The target is the HigA family addiction module antitoxin of Paraburkholderia tropica.

Target sequence: MAITHPTARIMSIRTSPPLHPGEILREHVLPALGHSIATAADELSVSRSRLAHVIHERTTLSCEMAIRIEKWLRNIPGGGTADQWISLQTAFDLWRAREKGIIGVQRLPDSAFRFR

Starting nanobody, numbered sequentially rather than by an antibody scheme: QVQLVESGGGSVQAGGSLRLSCVASGDFRRIVDLGWFRQAPGKEREGVAALRKVFGTTYYADSVKGRFTVSLDNAKNTVYLQMNSLKPEDTALYYCAAAKRFERLTTDPSKYDYWGQGTQVTVSA

Folding the sequences together gives this model.
Amino acid sequence: MAITHPTARIMSIRTSPPLHPGEILREHVLPALGHSIATAADELSVSRSRLAHVIHERTTLSCEMAIRIEKWLRNIPGGGTADQWISLQTAFDLWRAREKGIIGVQRLPDSAFRFR
Amino acid sequence: QVQLVESGGGSVQAGGSLRLSCVASGDFRRIVDLGWFRQAPGKEREGVAALRKVFGTTYYADSVKGRFTVSLDNAKNTVYLQMNSLKPEDTALYYCAAAKRFERLTTDPSKYDYWGQGTQVTVSA
């Protein structure tokens, strides 16, 4: 069986990064509400440190945090569902991973899907 | 800074359709909301439709619900207004607008920071 070494994909479409959920919270949501990180953390029932890490993009926005934000913004039209907040994080993480480039993954040959 | 350029306006008979386009350039990634507004001669500018960019949530004025659809193509930084079942009352100069602030999604013109120069839509009886 021949081993084919993968080659890094050169053909990736460069796009502007999607907005990180932390950036949206920091630059848009908190200023619009006139809330400090401390006030928002109290309203979300999380520690200031935990919220600050998300807002400064040091940790990912978890599913639990997304649900807290959905409930928090429920009365604000366009405040987003938990699914939408998670999708923002996932899109940013995928964009960043594609920009970094992933190498060393062996591509399955077409024959891997043969059957008798 | 964001620049907005509308196109797709024109003349059409009542019952017809038009599709407006608004191409955004500059710092589009910082834009939170996109909106369509219109102004008929002698009237105040009024909101038609709005879209929360990152979530795709939409809001429509009652006068256009069911007839107009706002949509976004992120790959082209272009927002569209599909206008169906047009009426003479829809005759106006149509503007694309963008907002940087994460506030309630709205068709209040005072909440929008950047504006295009407008495209004319004329609907004849």

Every structure and every effect on binding described here comes from computation, not from experiment.

The first step changes binder Val32 to Ser, Phe55 to Asn and Glu103 to Trp, and predicted binding is reduced. In the starting design, Val32 in CDR1 rests against target His28, Phe55 in CDR2 lies against target Gly80, Gln84, Trp85 and Leu88, and Glu103 in CDR3 only grazes the surface. The variant cannot be placed reliably, but its smaller, polar residues at 32 and 55 plausibly sacrifice nonpolar packing. The starting design remains the parent sequence, the best so far, on which each step builds.

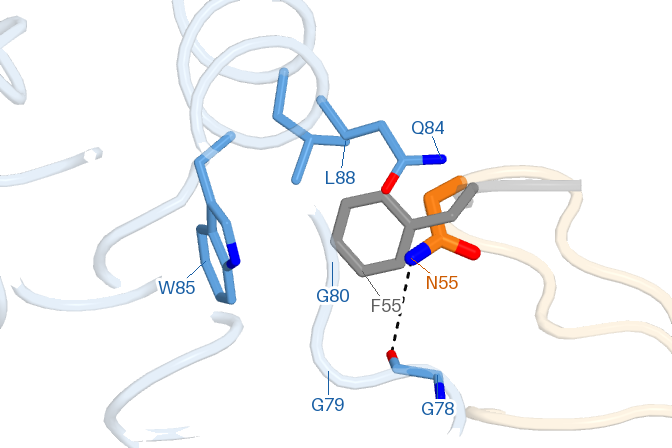
Binder Phe55 to Asn near target Gln84, Trp85 and Leu88, with the old side chain gray, the new one orange and target residues blue. The close-ups each come from a single predicted structure, whose polar contacts are dashed; the text goes by what most predictions agree on, which may be fewer bonds.

The second step, Arg29 to Asn with Phe55 to Val, is predicted to be harmful. Arg29 in CDR1 originally leans on target Leu19 and forms a salt bridge with target Glu23. Asparagine lacks the charge for that pairing, and valine lacks the reach of phenylalanine. Either loss could matter, though no dependable model of the complex emerges.

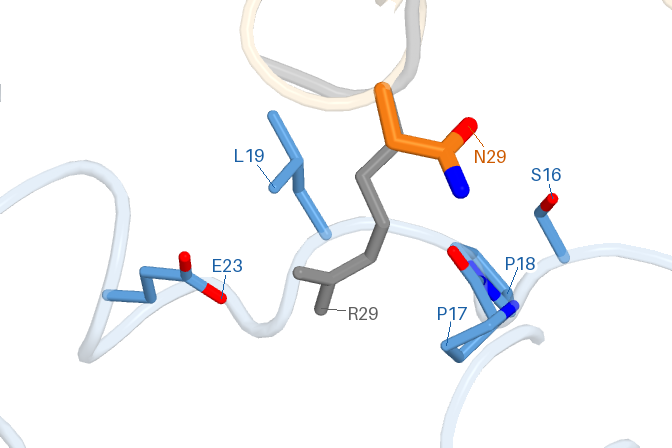
Arg29 to Asn near target Leu19 and Glu23, with the variant overlaid on the parent pose.

With Phe55 to Leu and Thr57 to Lys, the modelled interaction gets weaker. Thr57 in CDR2 sits against target Gly78, where a long, charged lysine may be hard to accommodate, while leucine keeps position 55 hydrophobic but removes its flat ring. The variant's own contacts are uncertain.

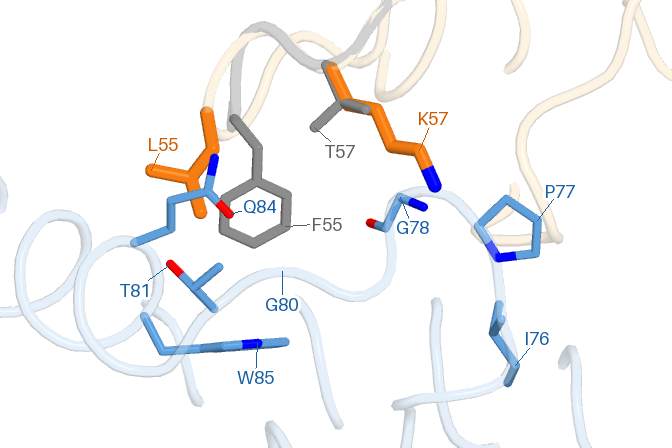
Phe55 to Leu and Thr57 to Lys, overlaid on the parent pose beside target Gly78, Gln84 and Trp85.

Combining Arg29 to Ala, Phe55 to Lys and Thr57 to Ser gives a design that is inferior by the score. Alanine cannot pair with target Glu23, and lysine would bring a charge to the nonpolar side chains of target Trp85 and Leu88. These explanations rest on the parent structure, since the variant finds no convincing position.

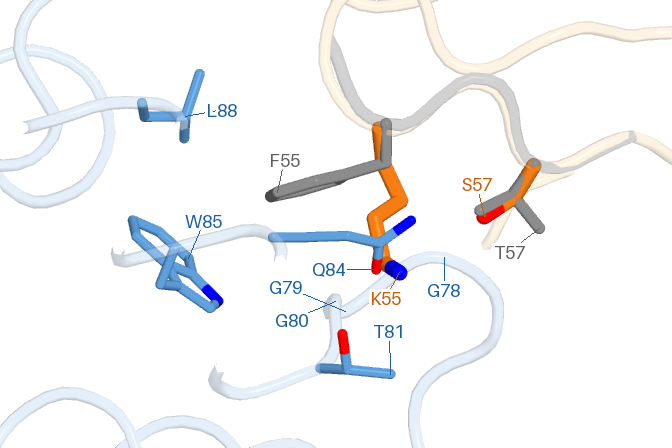
Phe55 to Lys and Thr57 to Ser, superimposed on the parent pose near target Gly78, Trp85 and Leu88.

The fifth step changes Val54 to Ile, Phe55 to Leu and Thr57 to Ala, all in CDR2, and reduces predicted binding. In the parent sequence, Val54 touches target Ile24. Extra bulk there, loss of the neighbouring ring or less contact with target Gly78 could each contribute, but the modelled complex is too uncertain to distinguish them.

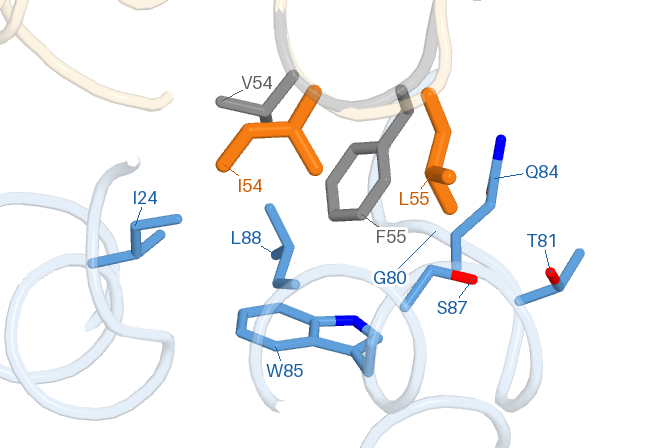
Val54 to Ile and Phe55 to Leu, overlaid on the parent pose near target Ile24, Trp85 and Leu88.

Changing Arg29 to Tyr, Phe102 to Ile and Glu103 to Asp is predicted to be harmful. Phe102 in CDR3 covers target His28, Val29 and Gly79, a surface that isoleucine may fill less well, and tyrosine cannot reproduce the salt bridge to target Glu23. Again, no reliable arrangement is found for the variant.

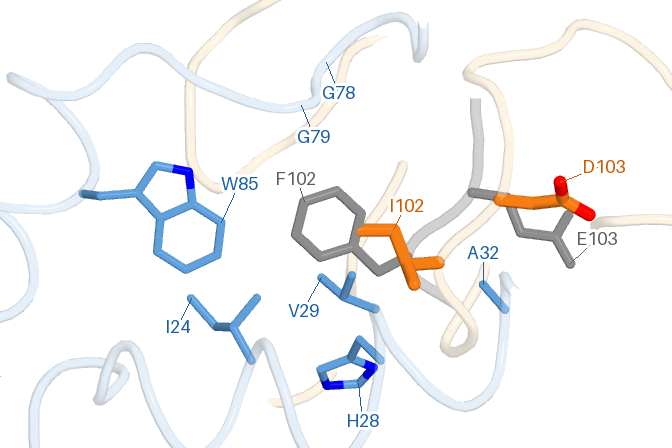
Phe102 to Ile and Glu103 to Asp near target His28, Val29 and Ala32.

The seventh step changes Phe102 to Trp and Leu105 to Phe, and predicted binding is improved. Trp102 retains the contacts with target His28 and Val29, though not Gly79. Leu105 only brushes target Pro77, and its replacement has no persistent contact. The broader indole ring may suit the target helix, although the contacts do not clearly explain the gain. Both substitutions enter the parent sequence.

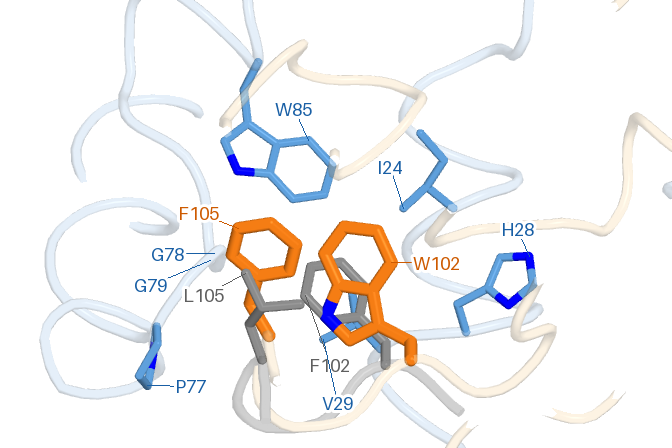
Phe102 to Trp and Leu105 to Phe near target His28, Val29 and Pro77.

Val54 to Ala with Thr107 to Leu is predicted to be helpful. Val54, now resting on target Ile24 and Leu88, gives way to an alanine that scarcely reaches them, and position 107 in CDR3 has no lasting target contact before or after. Hydrogen bonds appear elsewhere: from Arg29 to the backbone of target Pro18, from Thr57 to target Gln84, and between the backbones of Phe105 and target Pro77. The loops may therefore settle more favorably, though neither substitution can be credited alone. Both are carried forward.

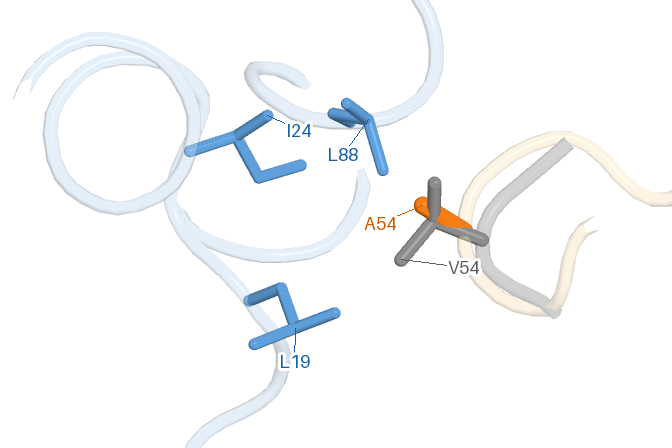
Val54 to Ala beside target Leu19, Ile24 and Leu88.

With Ala54 to Pro and Phe55 to Tyr, the modelled interaction gets much weaker. The nanobody adopts a different pose, in which Pro54 meets target Ile76 and Gly78. Tyr55 leaves the patch around target Trp85 for target His28, Val29, Ala32 and Gly79, hydrogen bonding to the Gly79 backbone. Proline's constraint on the loop or tyrosine's added hydroxyl may disfavor the earlier fit.

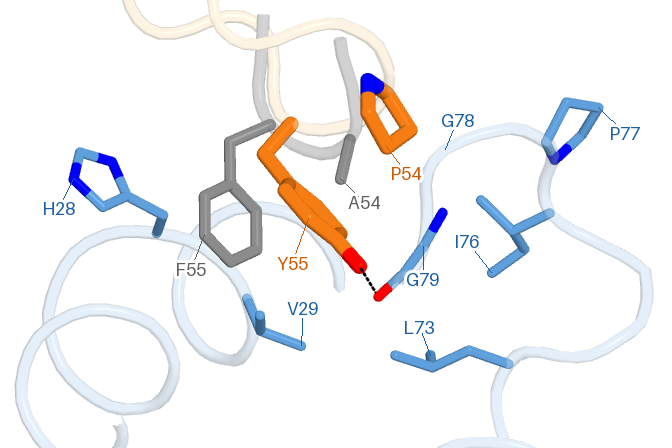
Ala54 to Pro and Phe55 to Tyr near target His28, Ile76 and Gly79, with the old binder overlaid on the new pose.

The tenth step changes Glu103 to Ala, Arg104 to Pro and Phe105 to Leu, and the result is superior by the score. Whereas Arg104 lies against target Pro77, Pro104 also engages target Ile76. Leu105 gives up contact with target Gly78 but keeps the packing and backbone hydrogen bond with Pro77. Position 103 stays marginal, and Trp102 gains contact with target Ala32. A stiffer, less charged CDR3 plausibly complements this nonpolar surface, and this variant becomes the parent sequence.

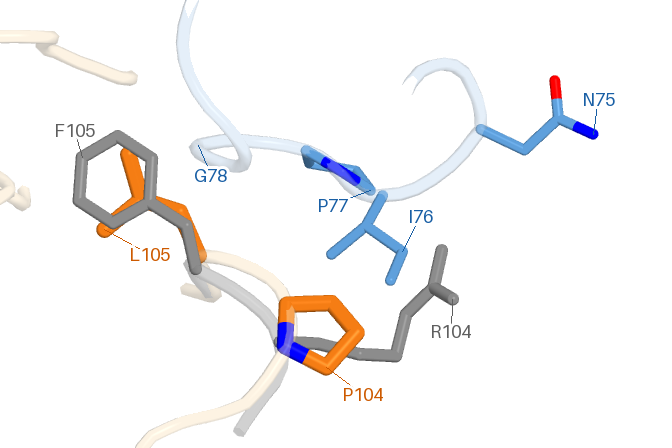
Arg104 to Pro and Phe105 to Leu beside target Ile76, Pro77 and Gly78.

Changing Arg29 to Pro and Phe55 to Pro greatly reduces predicted binding. Pro29 loses the salt bridge to target Glu23, the packing against target Leu19 and the hydrogen bonds to the target backbone at Pro17 and Pro18. Pro55 still meets target Gln84, Trp85 and Leu88 but not Gly80, and Val32 parts from target His28. New contacts elsewhere in CDR2 apparently cannot compensate.

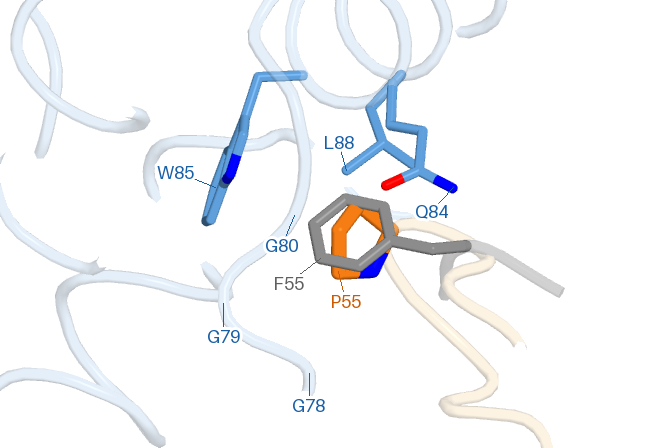
Phe55 to Pro near target Gly80, Gln84, Trp85 and Leu88.

The twelfth step, Arg30 to Asn with Phe55 to Leu, is inferior by the score. Arg30 in CDR1, initially paired with target Glu23, by now only skims target His28, and asparagine makes no stable contact. Leu55 stays on the same patch and gains a backbone hydrogen bond to target Gln84, but loses target Gly80. Arg29 also loses its bond to target Pro18. These losses may outweigh new packing of Thr57 and Leu105 against target Gly78.

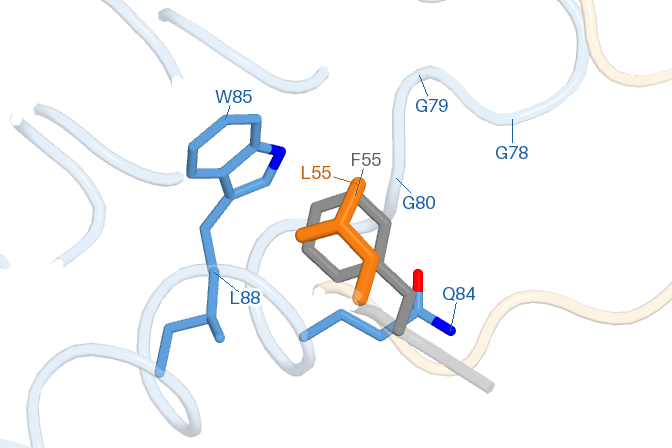
Phe55 to Leu beside target Gly80, Gln84, Trp85 and Leu88.

Arg52 to Gln with Phe55 to Met is predicted to be very harmful. Gln52 in CDR2 preserves the arginine's packing and hydrogen bond at the backbone of target Gly78, while Met55 keeps the ring's partners and adds a backbone hydrogen bond to target Gln84. The pose shifts, and Arg29 loses its bond to target Pro18, but the contacts alone do not explain so large a decline.

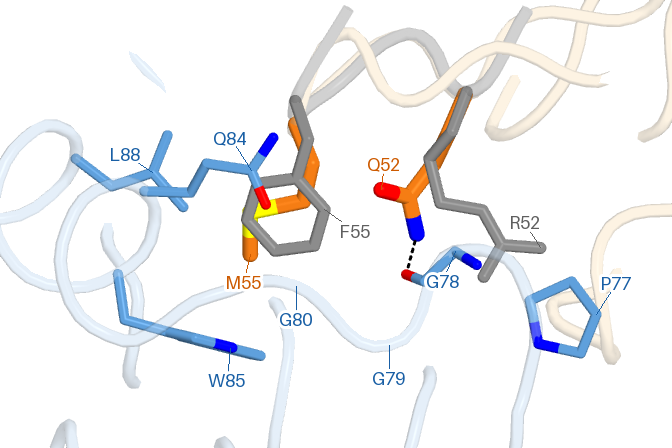
Arg52 to Gln and Phe55 to Met near target Gly78, Gln84 and Trp85.

After Val32 to Asp and Arg52 to Leu, the modelled interaction is far weaker. Asp32 still touches target His28, perhaps at the cost of partly burying a charge. Leu52 remains against target Gly78, but its side chain cannot donate a hydrogen bond. CDR3 also loosens: Pro104 loses target Ile76, and Leu105 loses both its packing and its backbone bond with target Pro77.

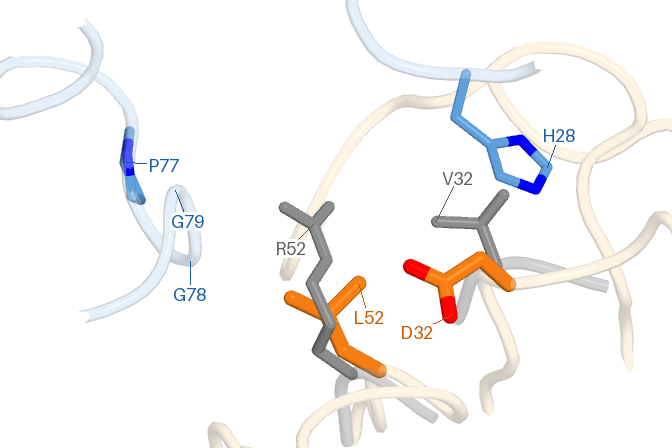
Val32 to Asp and Arg52 to Leu near target His28 and Gly78.

The fifteenth step changes Arg29 to Tyr and Val32 to Tyr, and predicted binding is sharply reduced. Tyr32 keeps contact with target His28, adds a hydrogen bond to it and reaches target Leu19. Tyr29, however, only grazes target Ser16 and Leu19. The added contacts seem a poor exchange for the arginine's salt bridge and its hydrogen bonds to the target backbone.

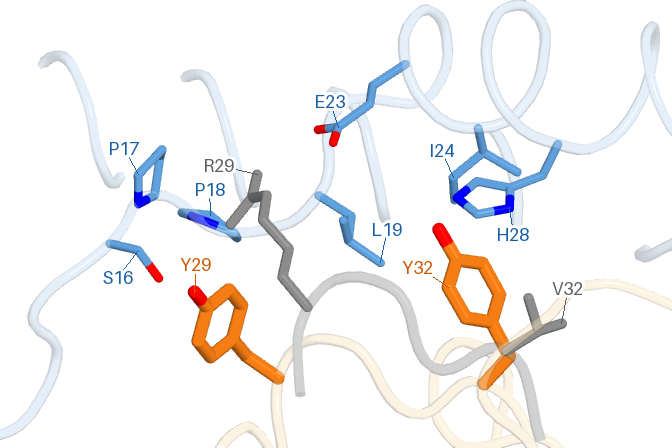
Arg29 to Tyr and Val32 to Tyr near target Leu19, Glu23 and His28.

The best design overall comes from the tenth step, and its predicted binding is greatly improved over the start, with a confidently modelled interface. It carries Val54 to Ala, Phe102 to Trp, Glu103 to Ala, Arg104 to Pro and Thr107 to Leu, while position 105 has returned to leucine.

Final sequence: QVQLVESGGGSVQAGGSLRLSCVASGDFRRIVDLGWFRQAPGKEREGVAALRKAFGTTYYADSVKGRFTVSLDNAKNTVYLQMNSLKPEDTALYYCAAAKRWAPLTLDPSKYDYWGQGTQVTVSA

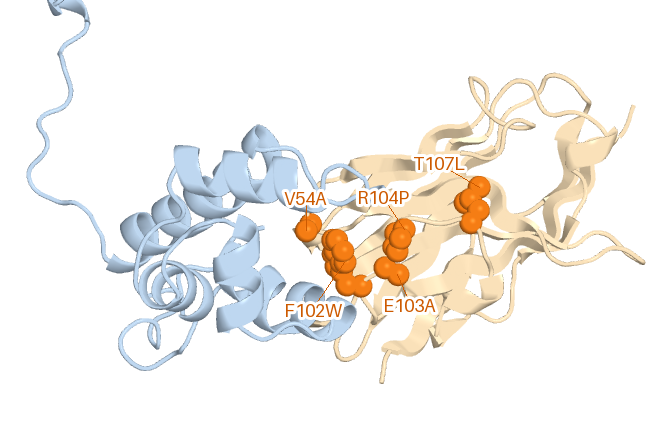
The final complex, with the target pale blue, the binder pale orange and side chains that differ from the start as orange spheres.

Against this target, the predictions favor aromatic packing on the helices combined with hydrogen bonds to the backbone of its loops. Binder Phe55 covers target Gly80, Gln84, Trp85 and Leu88, while Trp102 covers target His28, Val29, Ala32 and Ile76, with a small, nonpolar Val32 also against His28. Arginine is favored at 29, where it reaches both target Glu23 and the nearby backbone, and at 52, facing target Gly78. Thr57 supplies a small polar partner for target Gln84. The favored designs also have a small residue at 54 and nonpolar Pro104 and Leu105 against the target loop around Pro77.

The predictions argue against removing either of these arginines, placing a polar, charged or bulky residue at 32, or exchanging Phe55, since every variant lacking it fares worse, even with leucine, methionine or tyrosine in its place. Because the substitutions always come in combinations, each of these preferences remains an inference.